Side-chain changes in a minibinder against a Streptococcus DUF6630 domain-containing protein

Target sequence: MRTSEIYLEIAPLLTSNQEILESLKVCFETPQTYFQEHADRYDERCIDAEDDEARLQWIGLADELLESGSFVELDWNTEKEDFLYELESLVVKYKLPLQEEWFKEDGDIPLWAQTLDQEWESRGFCLAAMDIDSDSYVLFPCQVRDLSSLITLSQKVNQRFDYAKNM

Starting binder, 74 residues: GVEFAALLGLGTTRAIFKVLYKALKEELPDVSSADISRAVRLIIKDAKREAKNSEEYVKYLEIYYNKYLEKLKQ

Co-folded model of the target and the binder:
Amino acid sequence: MRTSEIYLEIAPLLTSNQEILESLKVCFETPQTYFQEHADRYDERCIDAEDDEARLQWIGLADELLESGSFVELDWNTEKEDFLYELESLVVKYKLPLQEEWFKEDGDIPLWAQTLDQEWESRGFCLAAMDIDSDSYVLFPCQVRDLSSLITLSQKVNQRFDYAKNM
Amino acid sequence: GVEFAALLGLGTTRAIFKVLYKALKEELPDVSSADISRAVRLIIKDAKREAKNSEEYVKYLEIYYNKYLEKLKQ
Repeated sequence: MRTSEIYLEIAPLLTSNQEILESLKVCFETPQTYFQEHADRYDERCIDAEDDEARLQWIGLADELLESGSFVELDWNTEKEDFLYELESLVVKYKLPLQEEWFKEDGDIPLWAQTLDQEWESRGFCLAAMDIDSDSYVLFPCQVRDLSSLITLSQKVNQRFDYAKNM
Repeated sequence: GVEFAALLGLGTTRAIFKVLYKALKEELPDVSSADISRAVRLIIKDAKREAKNSEEYVKYLEIYYNKYLEKLKQ
């Protein structure tokens, strides 16, 4: 199966927005065209057209969902207050509970994600992450069954979705 | 060069990444942008692994920057 076909299975698990899906089809099928259309996004990460197509495709997926507000990106040393603040808009969308008292101040994103997975277990949700080979966490709430599919599909393109606690 | 002590004030990994990328590209103009980018990712990854706080993080950024600069010159 071609890498573009695998990506076209991944994207609908992450968004139902047809404009985003159409933009991602360009990213996955013709990444050099997508690069030219969104060069500012790649420049912010110091990625140019010389980078391999796998990097262009993976980062393009991440940035589309970050720009649309479906993902959040937090640095590795993010404090609890900022973690909670950034997650609020996402958890409201899924009506997921988020309580400050659950989380240790001296924890980190993987530890806090483990707490969320426990608290959201009965609703079938977890906190997922997209590994973009950076010292940031790209995070999103995800149904456990969808994350299972995302993990398997991402391995086929030599990339990684996983539980945020495993990052 | 890079003024590593000033990196404490940048606040984001992306900002630090851009500073280190620009510095390495300037030192190694004949090395591909992809190889420079990969080296900066490794510099940050290695420094994060070693550091226990922000001051150690900046110290290890300098150590690994010089390590990867030397490797790329060879």

Every structure and every effect on binding described here was predicted by computation, and none was measured.

The site on the target was largely acidic and built mostly from loops. One stretch carried E44, R45, C46 and D48, another E73, D75 and W76, and a third D133, S134 and D135. Among these polar groups, C46 and W76 offered surfaces for nonpolar packing. The binder faced the site with T13, R14, F17, K18 and Y21 from helix 2, with S33, R41, I44 and K48 from helix 3, and with Y57 from helix 4.

Each candidate was made from the best design so far, called the reference, and compared with it. All mutations were in the binder.

1. Y21E made computed binding go down sharply. In the reference, this helix 2 tyrosine rested against target C46, while with glutamate the binder had no reliable placement on the target. A carboxylate was probably a poor substitute for a ring lying on a cysteine, especially in such acidic surroundings. The starting design remained the reference.

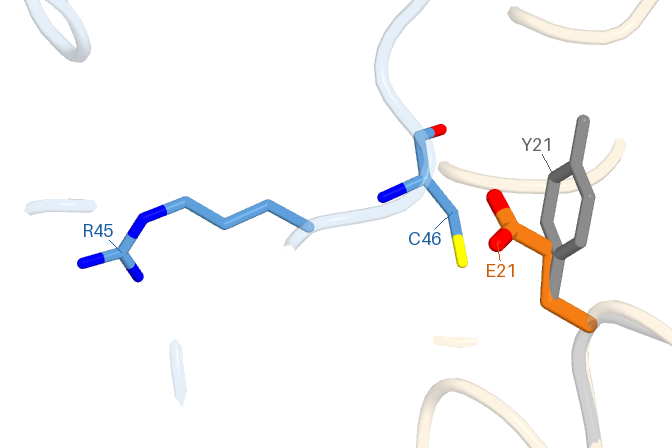
Y21E laid onto the earlier design's pose near target R45 and C46, with the old side chain in gray, the new one in orange and target residues in blue. Dashes in these pictures mark polar contacts in a single prediction; the text follows the consensus of the predictions, so the two can differ.

2. Y21W with L42E gave a better predicted binder. Tryptophan lay against target C46 as tyrosine had, and its larger ring may have covered that residue more fully. Position 42, in helix 3, made no lasting target contact as either leucine or glutamate. Because the mutations came together, neither could be given the credit, and both were carried forward in the new reference.

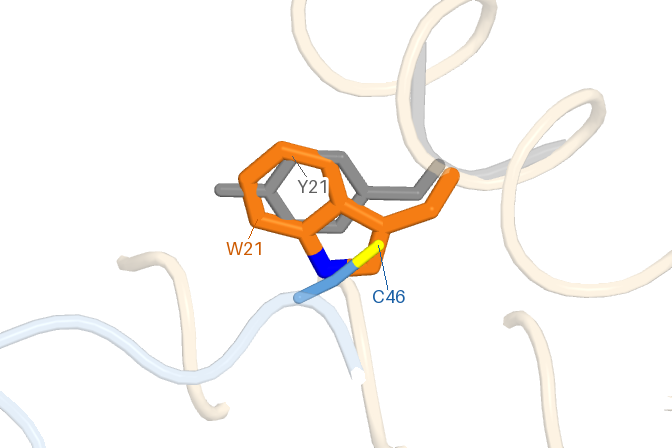
Y21W beside target C46.

3. S33M had a strongly negative predicted effect. The helix 3 serine had hydrogen-bonded to target D48 and E50, and had also met E50 through packing and a backbone hydrogen bond. With methionine, no dependable bound arrangement emerged. A longer side chain with no hydroxyl probably could not fit this close, polar contact, and the mutation was dropped.

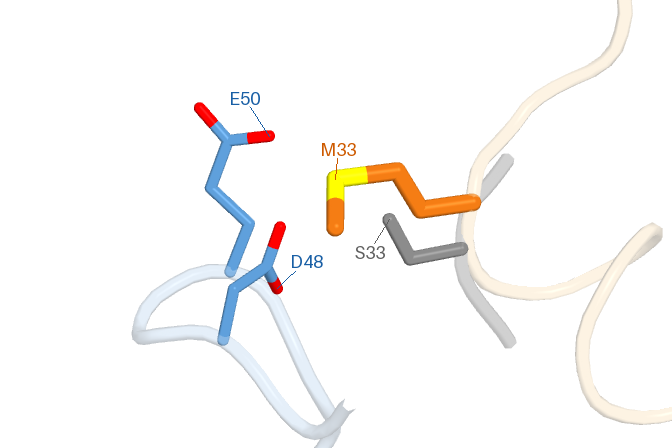
S33M with target D48 and E50.

4. With R41Y and K45R, both in helix 3, the modelled interaction got weaker. Binder R41 and K45 had each formed a salt bridge to target D133, and R41 had also hydrogen-bonded to its backbone. The new tyrosine lay along target D133, S134 and D135, while the new arginine only grazed D135. Losing the charge pairs probably cost more than was gained by removing a positive charge near target R55, though the two mutations could not be judged separately. Neither was kept.

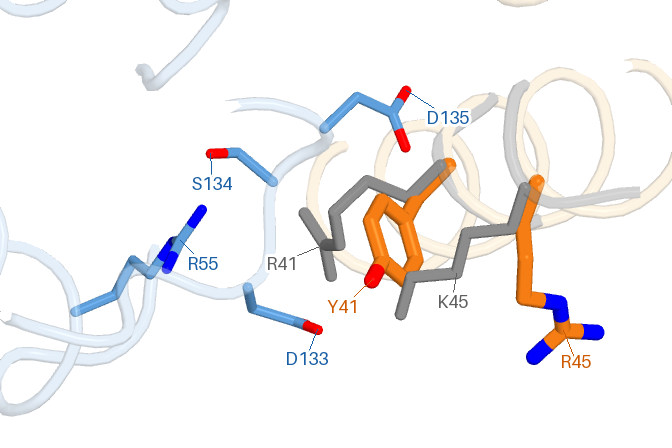
R41Y and K45R with target R55, D133, S134 and D135.

5. K18H produced a poorer predicted binder. The helix 2 lysine had formed salt bridges with target D43 and E44 and leaned on C46. Histidine packed against E44 and C46 and hydrogen-bonded to the E44 backbone, while binder R14 picked up a salt bridge to E44. These contacts apparently did not make up for exchanging a long, charged side chain for a shorter, mostly neutral one. Lysine stayed.

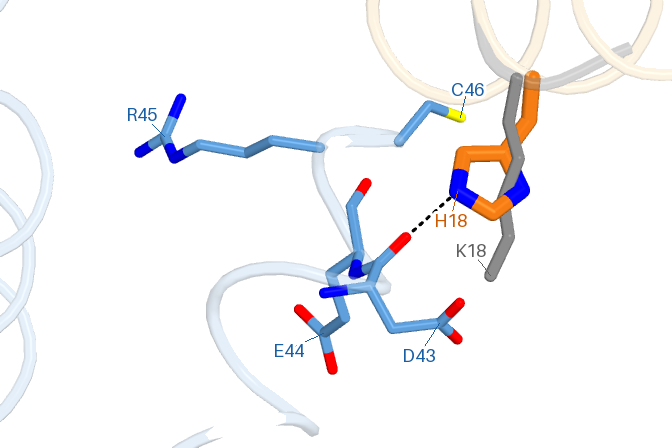
K18H with target D43, E44, R45 and C46.

6. After F17E, computed binding went far down. The helix 2 phenylalanine had sat against target C46, a turn away from binder W21, and the candidate could not be placed on the target with confidence. As at position 21, the likely cause was the loss of nonpolar packing combined with a new negative charge facing an acidic surface. The reference was unchanged.

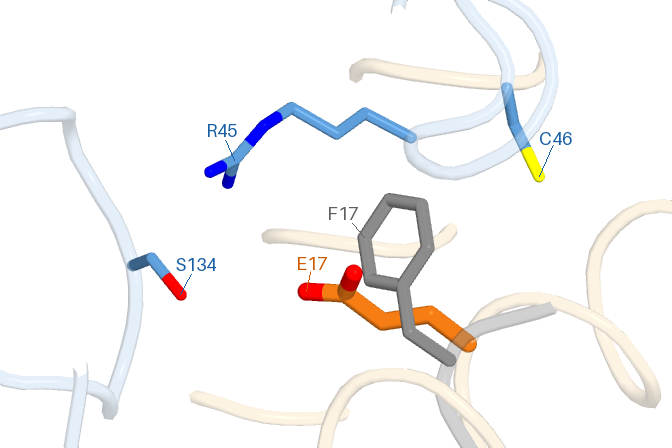
F17E with target R45, C46 and S134.

7. T13H together with S37V made the modelled interaction much weaker. Binder T13, in helix 2, had made a backbone hydrogen bond to target D75, and binder S37, in helix 3, had only brushed target C46. The candidate gave no trustworthy complex from which to read new contacts. Each mutation enlarged a small residue and removed a hydroxyl, so either might have disturbed the fit. Both were discarded.

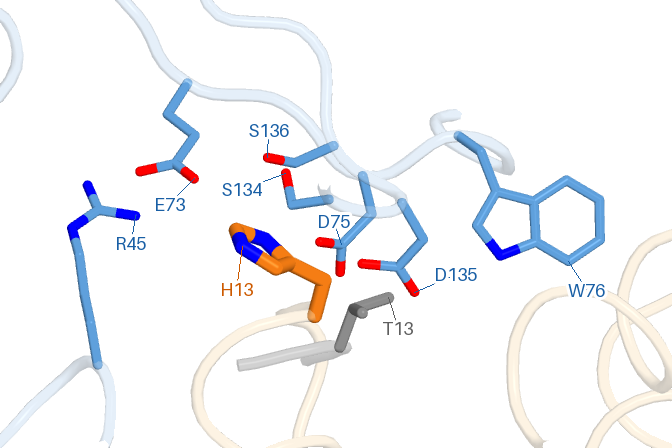
T13H amid target R45, E73, D75, W76, S134, D135 and S136.

8. For F17W, the predicted effect was negative and large. Phenylalanine had packed against target C46, but tryptophan left the binder without a well-defined position. Since the new residue was also aromatic, the result suggested that size and shape mattered here as well as nonpolar character. F17 was retained.

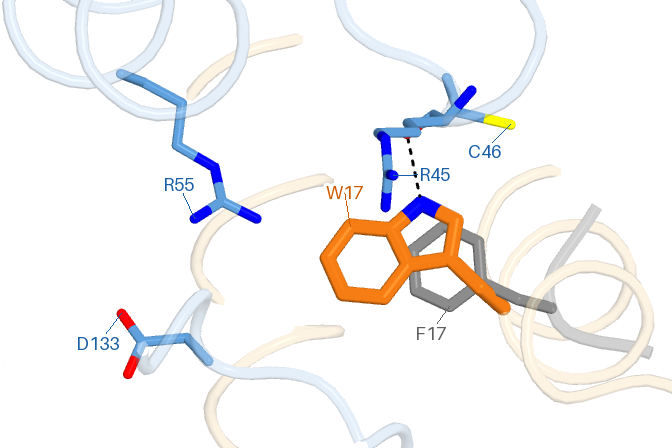
F17W with target R45, C46, R55 and D133.

9. S32R left computed binding about the same. This loop serine had made only glancing contact with target E50, and arginine found no stable partner. Adding a positive charge near an acidic target seemed to bring little when no charge pair formed. The mutation was not adopted.

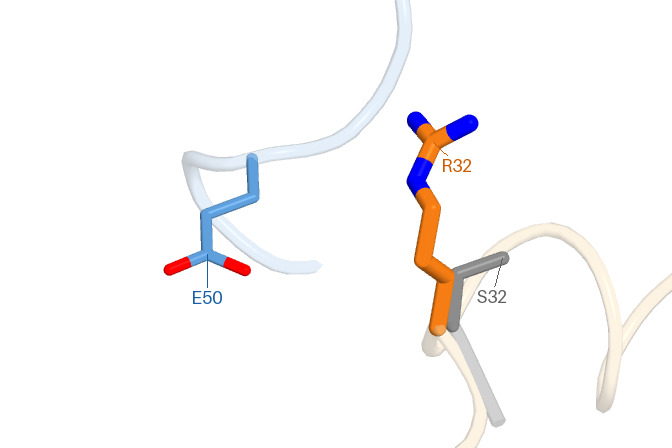
S32R near target E50.

10. K48E yielded a much poorer predicted binder. The helix 3 lysine had lain against target W76 and formed a salt bridge with D135, whereas the glutamate candidate had no convincing bound pose. Repulsion between the new carboxylate and target D135 was a plausible cause. The reference stood.

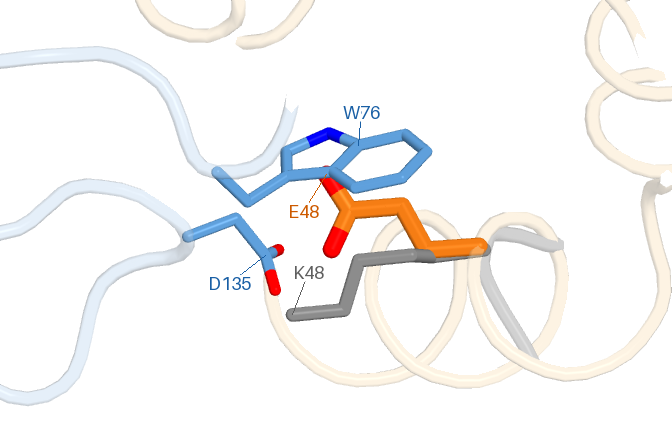
K48E laid onto the earlier design's pose, with target W76 and D135.

11. I44Q had a positive predicted effect. Isoleucine in helix 3 had packed against target D135, and glutamine touched that residue only lightly, so the contacts alone did not explain the gain. Possibly a polar amide was a better neighbour for a carboxylate than a hydrocarbon that screened it from water. I44Q joined Y21W and L42E in the reference.

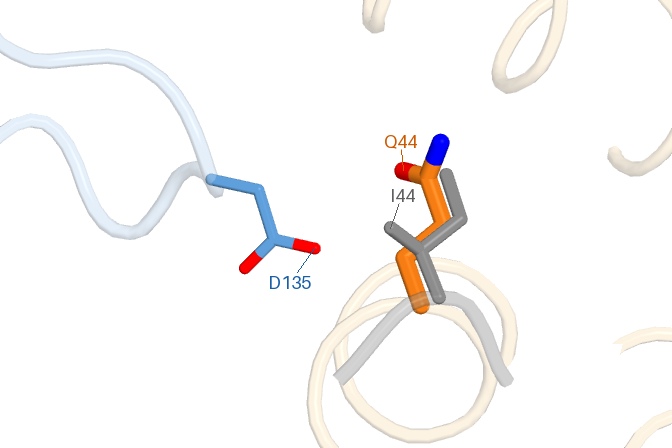
I44Q beside target D135.

12. With K48R, the modelled interaction was essentially unchanged. Arginine preserved the packing against target W76 and the salt bridge to D135, and added a hydrogen bond to target Y137. Binder T13 also came to rest against target D75. New polar contacts must pay for the water they displace, which may be why these brought no net benefit. The mutation was set aside.

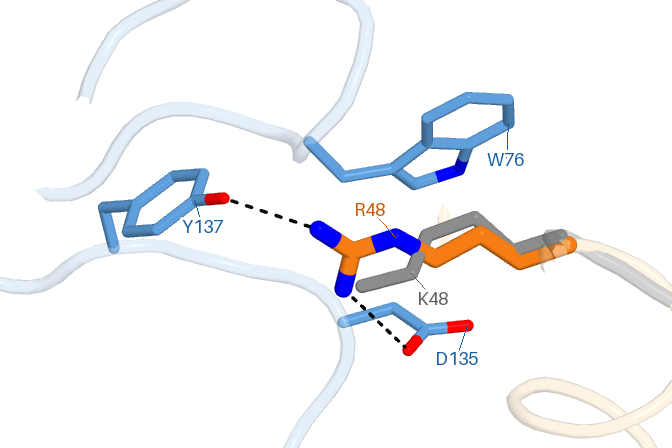
K48R with target W76, D135 and Y137.

13. K48A made computed binding go up by a wide margin. Alanine still touched target W76 but gave up the lysine's packing and salt bridge with D135. Elsewhere, binder T13 gained packing against target D75 and a hydrogen bond to D135, and binder K18 shifted its packing from target C46 to E44. The small side chain may have let the binder seat itself better. The salt bridge was evidently dispensable, which suggested that K48E had suffered mainly from the acid it introduced. K48A was carried forward.

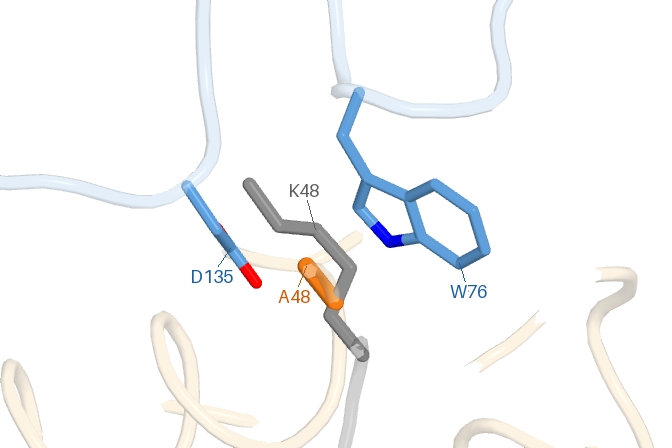
K48A with target W76 and D135.

14. The predicted effect of K52R was neutral. Neither lysine nor arginine at this loop position held a persistent contact with the target. That was consistent with a charge-preserving exchange outside the main interface, and the reference kept its lysine.

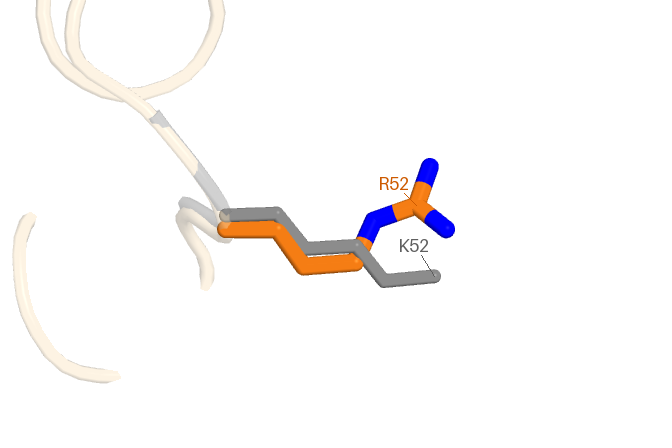
K52R, with no target residue close enough to be drawn.

15. T13H on its own made the modelled interaction weaker. In this reference, the threonine hydrogen-bonded to and packed against both target D75 and D135. Histidine kept the backbone bond to D75, bonded to S134 and D135, and lay against D135 and S136, but lost the other contacts with D75. The compact threonine seemed better suited to bridging the two aspartates, and it stayed. The loss was milder than in candidate 7, hinting that S37V had contributed there, although the reference had changed in between.

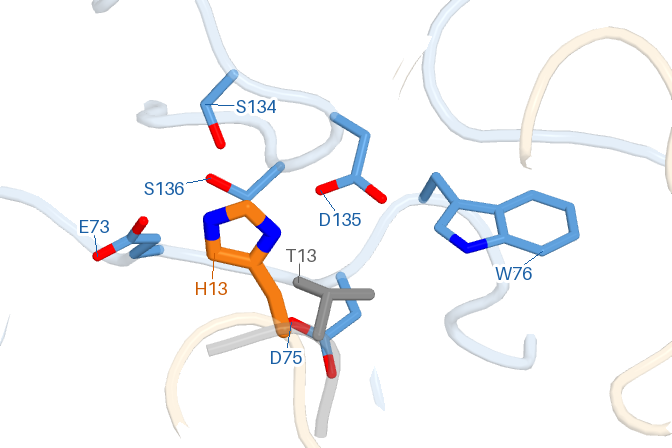
T13H with target E73, D75, W76, S134, D135 and S136.

16. W21Y with E56S gave neither a better nor a poorer predicted binder. Tyrosine covered target C46 as tryptophan had, and position 56 in helix 4 had no steady partner before or after. Binder S37 lost its hydrogen bond to the backbone of target C46. Either ring appeared acceptable at position 21, which gave further reason not to credit tryptophan alone for candidate 2. The reference kept W21 and E56.

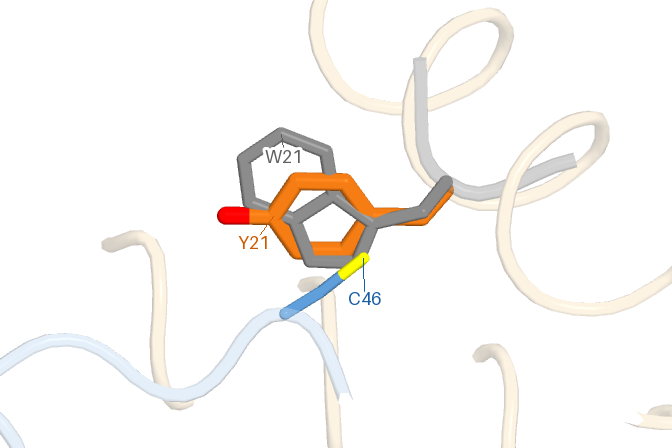
W21Y beside target C46.

17. When K52R was combined with E55K, computed binding went down. Unlike the lysine it replaced, the loop arginine reached the target, lying against W76 and hydrogen-bonding to Y137. Binder position 55, in helix 4, made no lasting contact in either form, but its neighbour S54 lost a hydrogen bond to target N77. Since K52R alone had been neutral on the same reference, the loss pointed to E55K or to the combination, perhaps through a shift of helix 4. Neither mutation was kept.

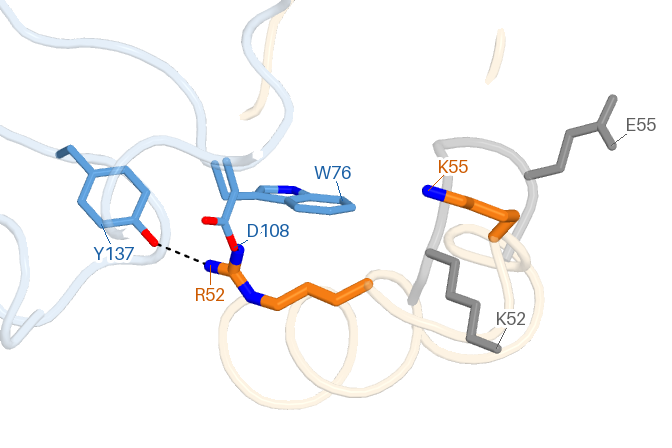
K52R and E55K with target W76, D108 and Y137.

The best design overall was candidate 13, which carried Y21W, L42E, I44Q and K48A. It was a far better predicted binder than the starting design, and its interface was modelled with confidence.

Final binder: GVEFAALLGLGTTRAIFKVLWKALKEELPDVSSADISRAVREIQKDAAREAKNSEEYVKYLEIYYNKYLEKLKQ

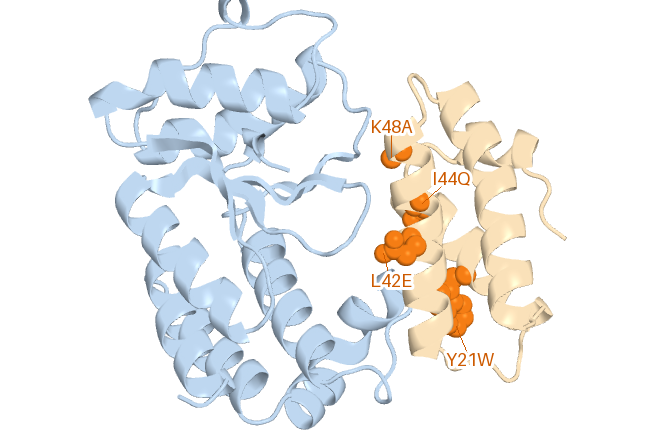
The whole final complex, with the target in pale blue, the binder in pale orange and the side chains that differ from the start as orange spheres.

On helix 2, the predictions favored aromatic cover for target C46, with phenylalanine at binder position 17 and tryptophan or tyrosine at 21. They also favored threonine at 13, between target D75 and D135, and lysine at 18, paired with target E44. Binder R14 formed a salt bridge to target E73 but was never varied.

On helix 3, they favored serine at 33, bonded to target D48, and arginine at 41 with lysine at 45, both paired with target D133. Further along, glutamine was preferred to isoleucine at 44, beside target D135, and alanine was the best residue tried at 48, against target W76. Binder A51 and Y57 also touched W76, though their importance went untested.

The changes to avoid, by these predictions, were glutamate at binder positions 17, 21 or 48, tryptophan at 17, methionine at 33, and histidine at 13 or 18. Although the site was acidic, positive charge appeared useful only in particular places, and the largest predicted gain came from replacing a salt-bridging lysine with a small nonpolar side chain.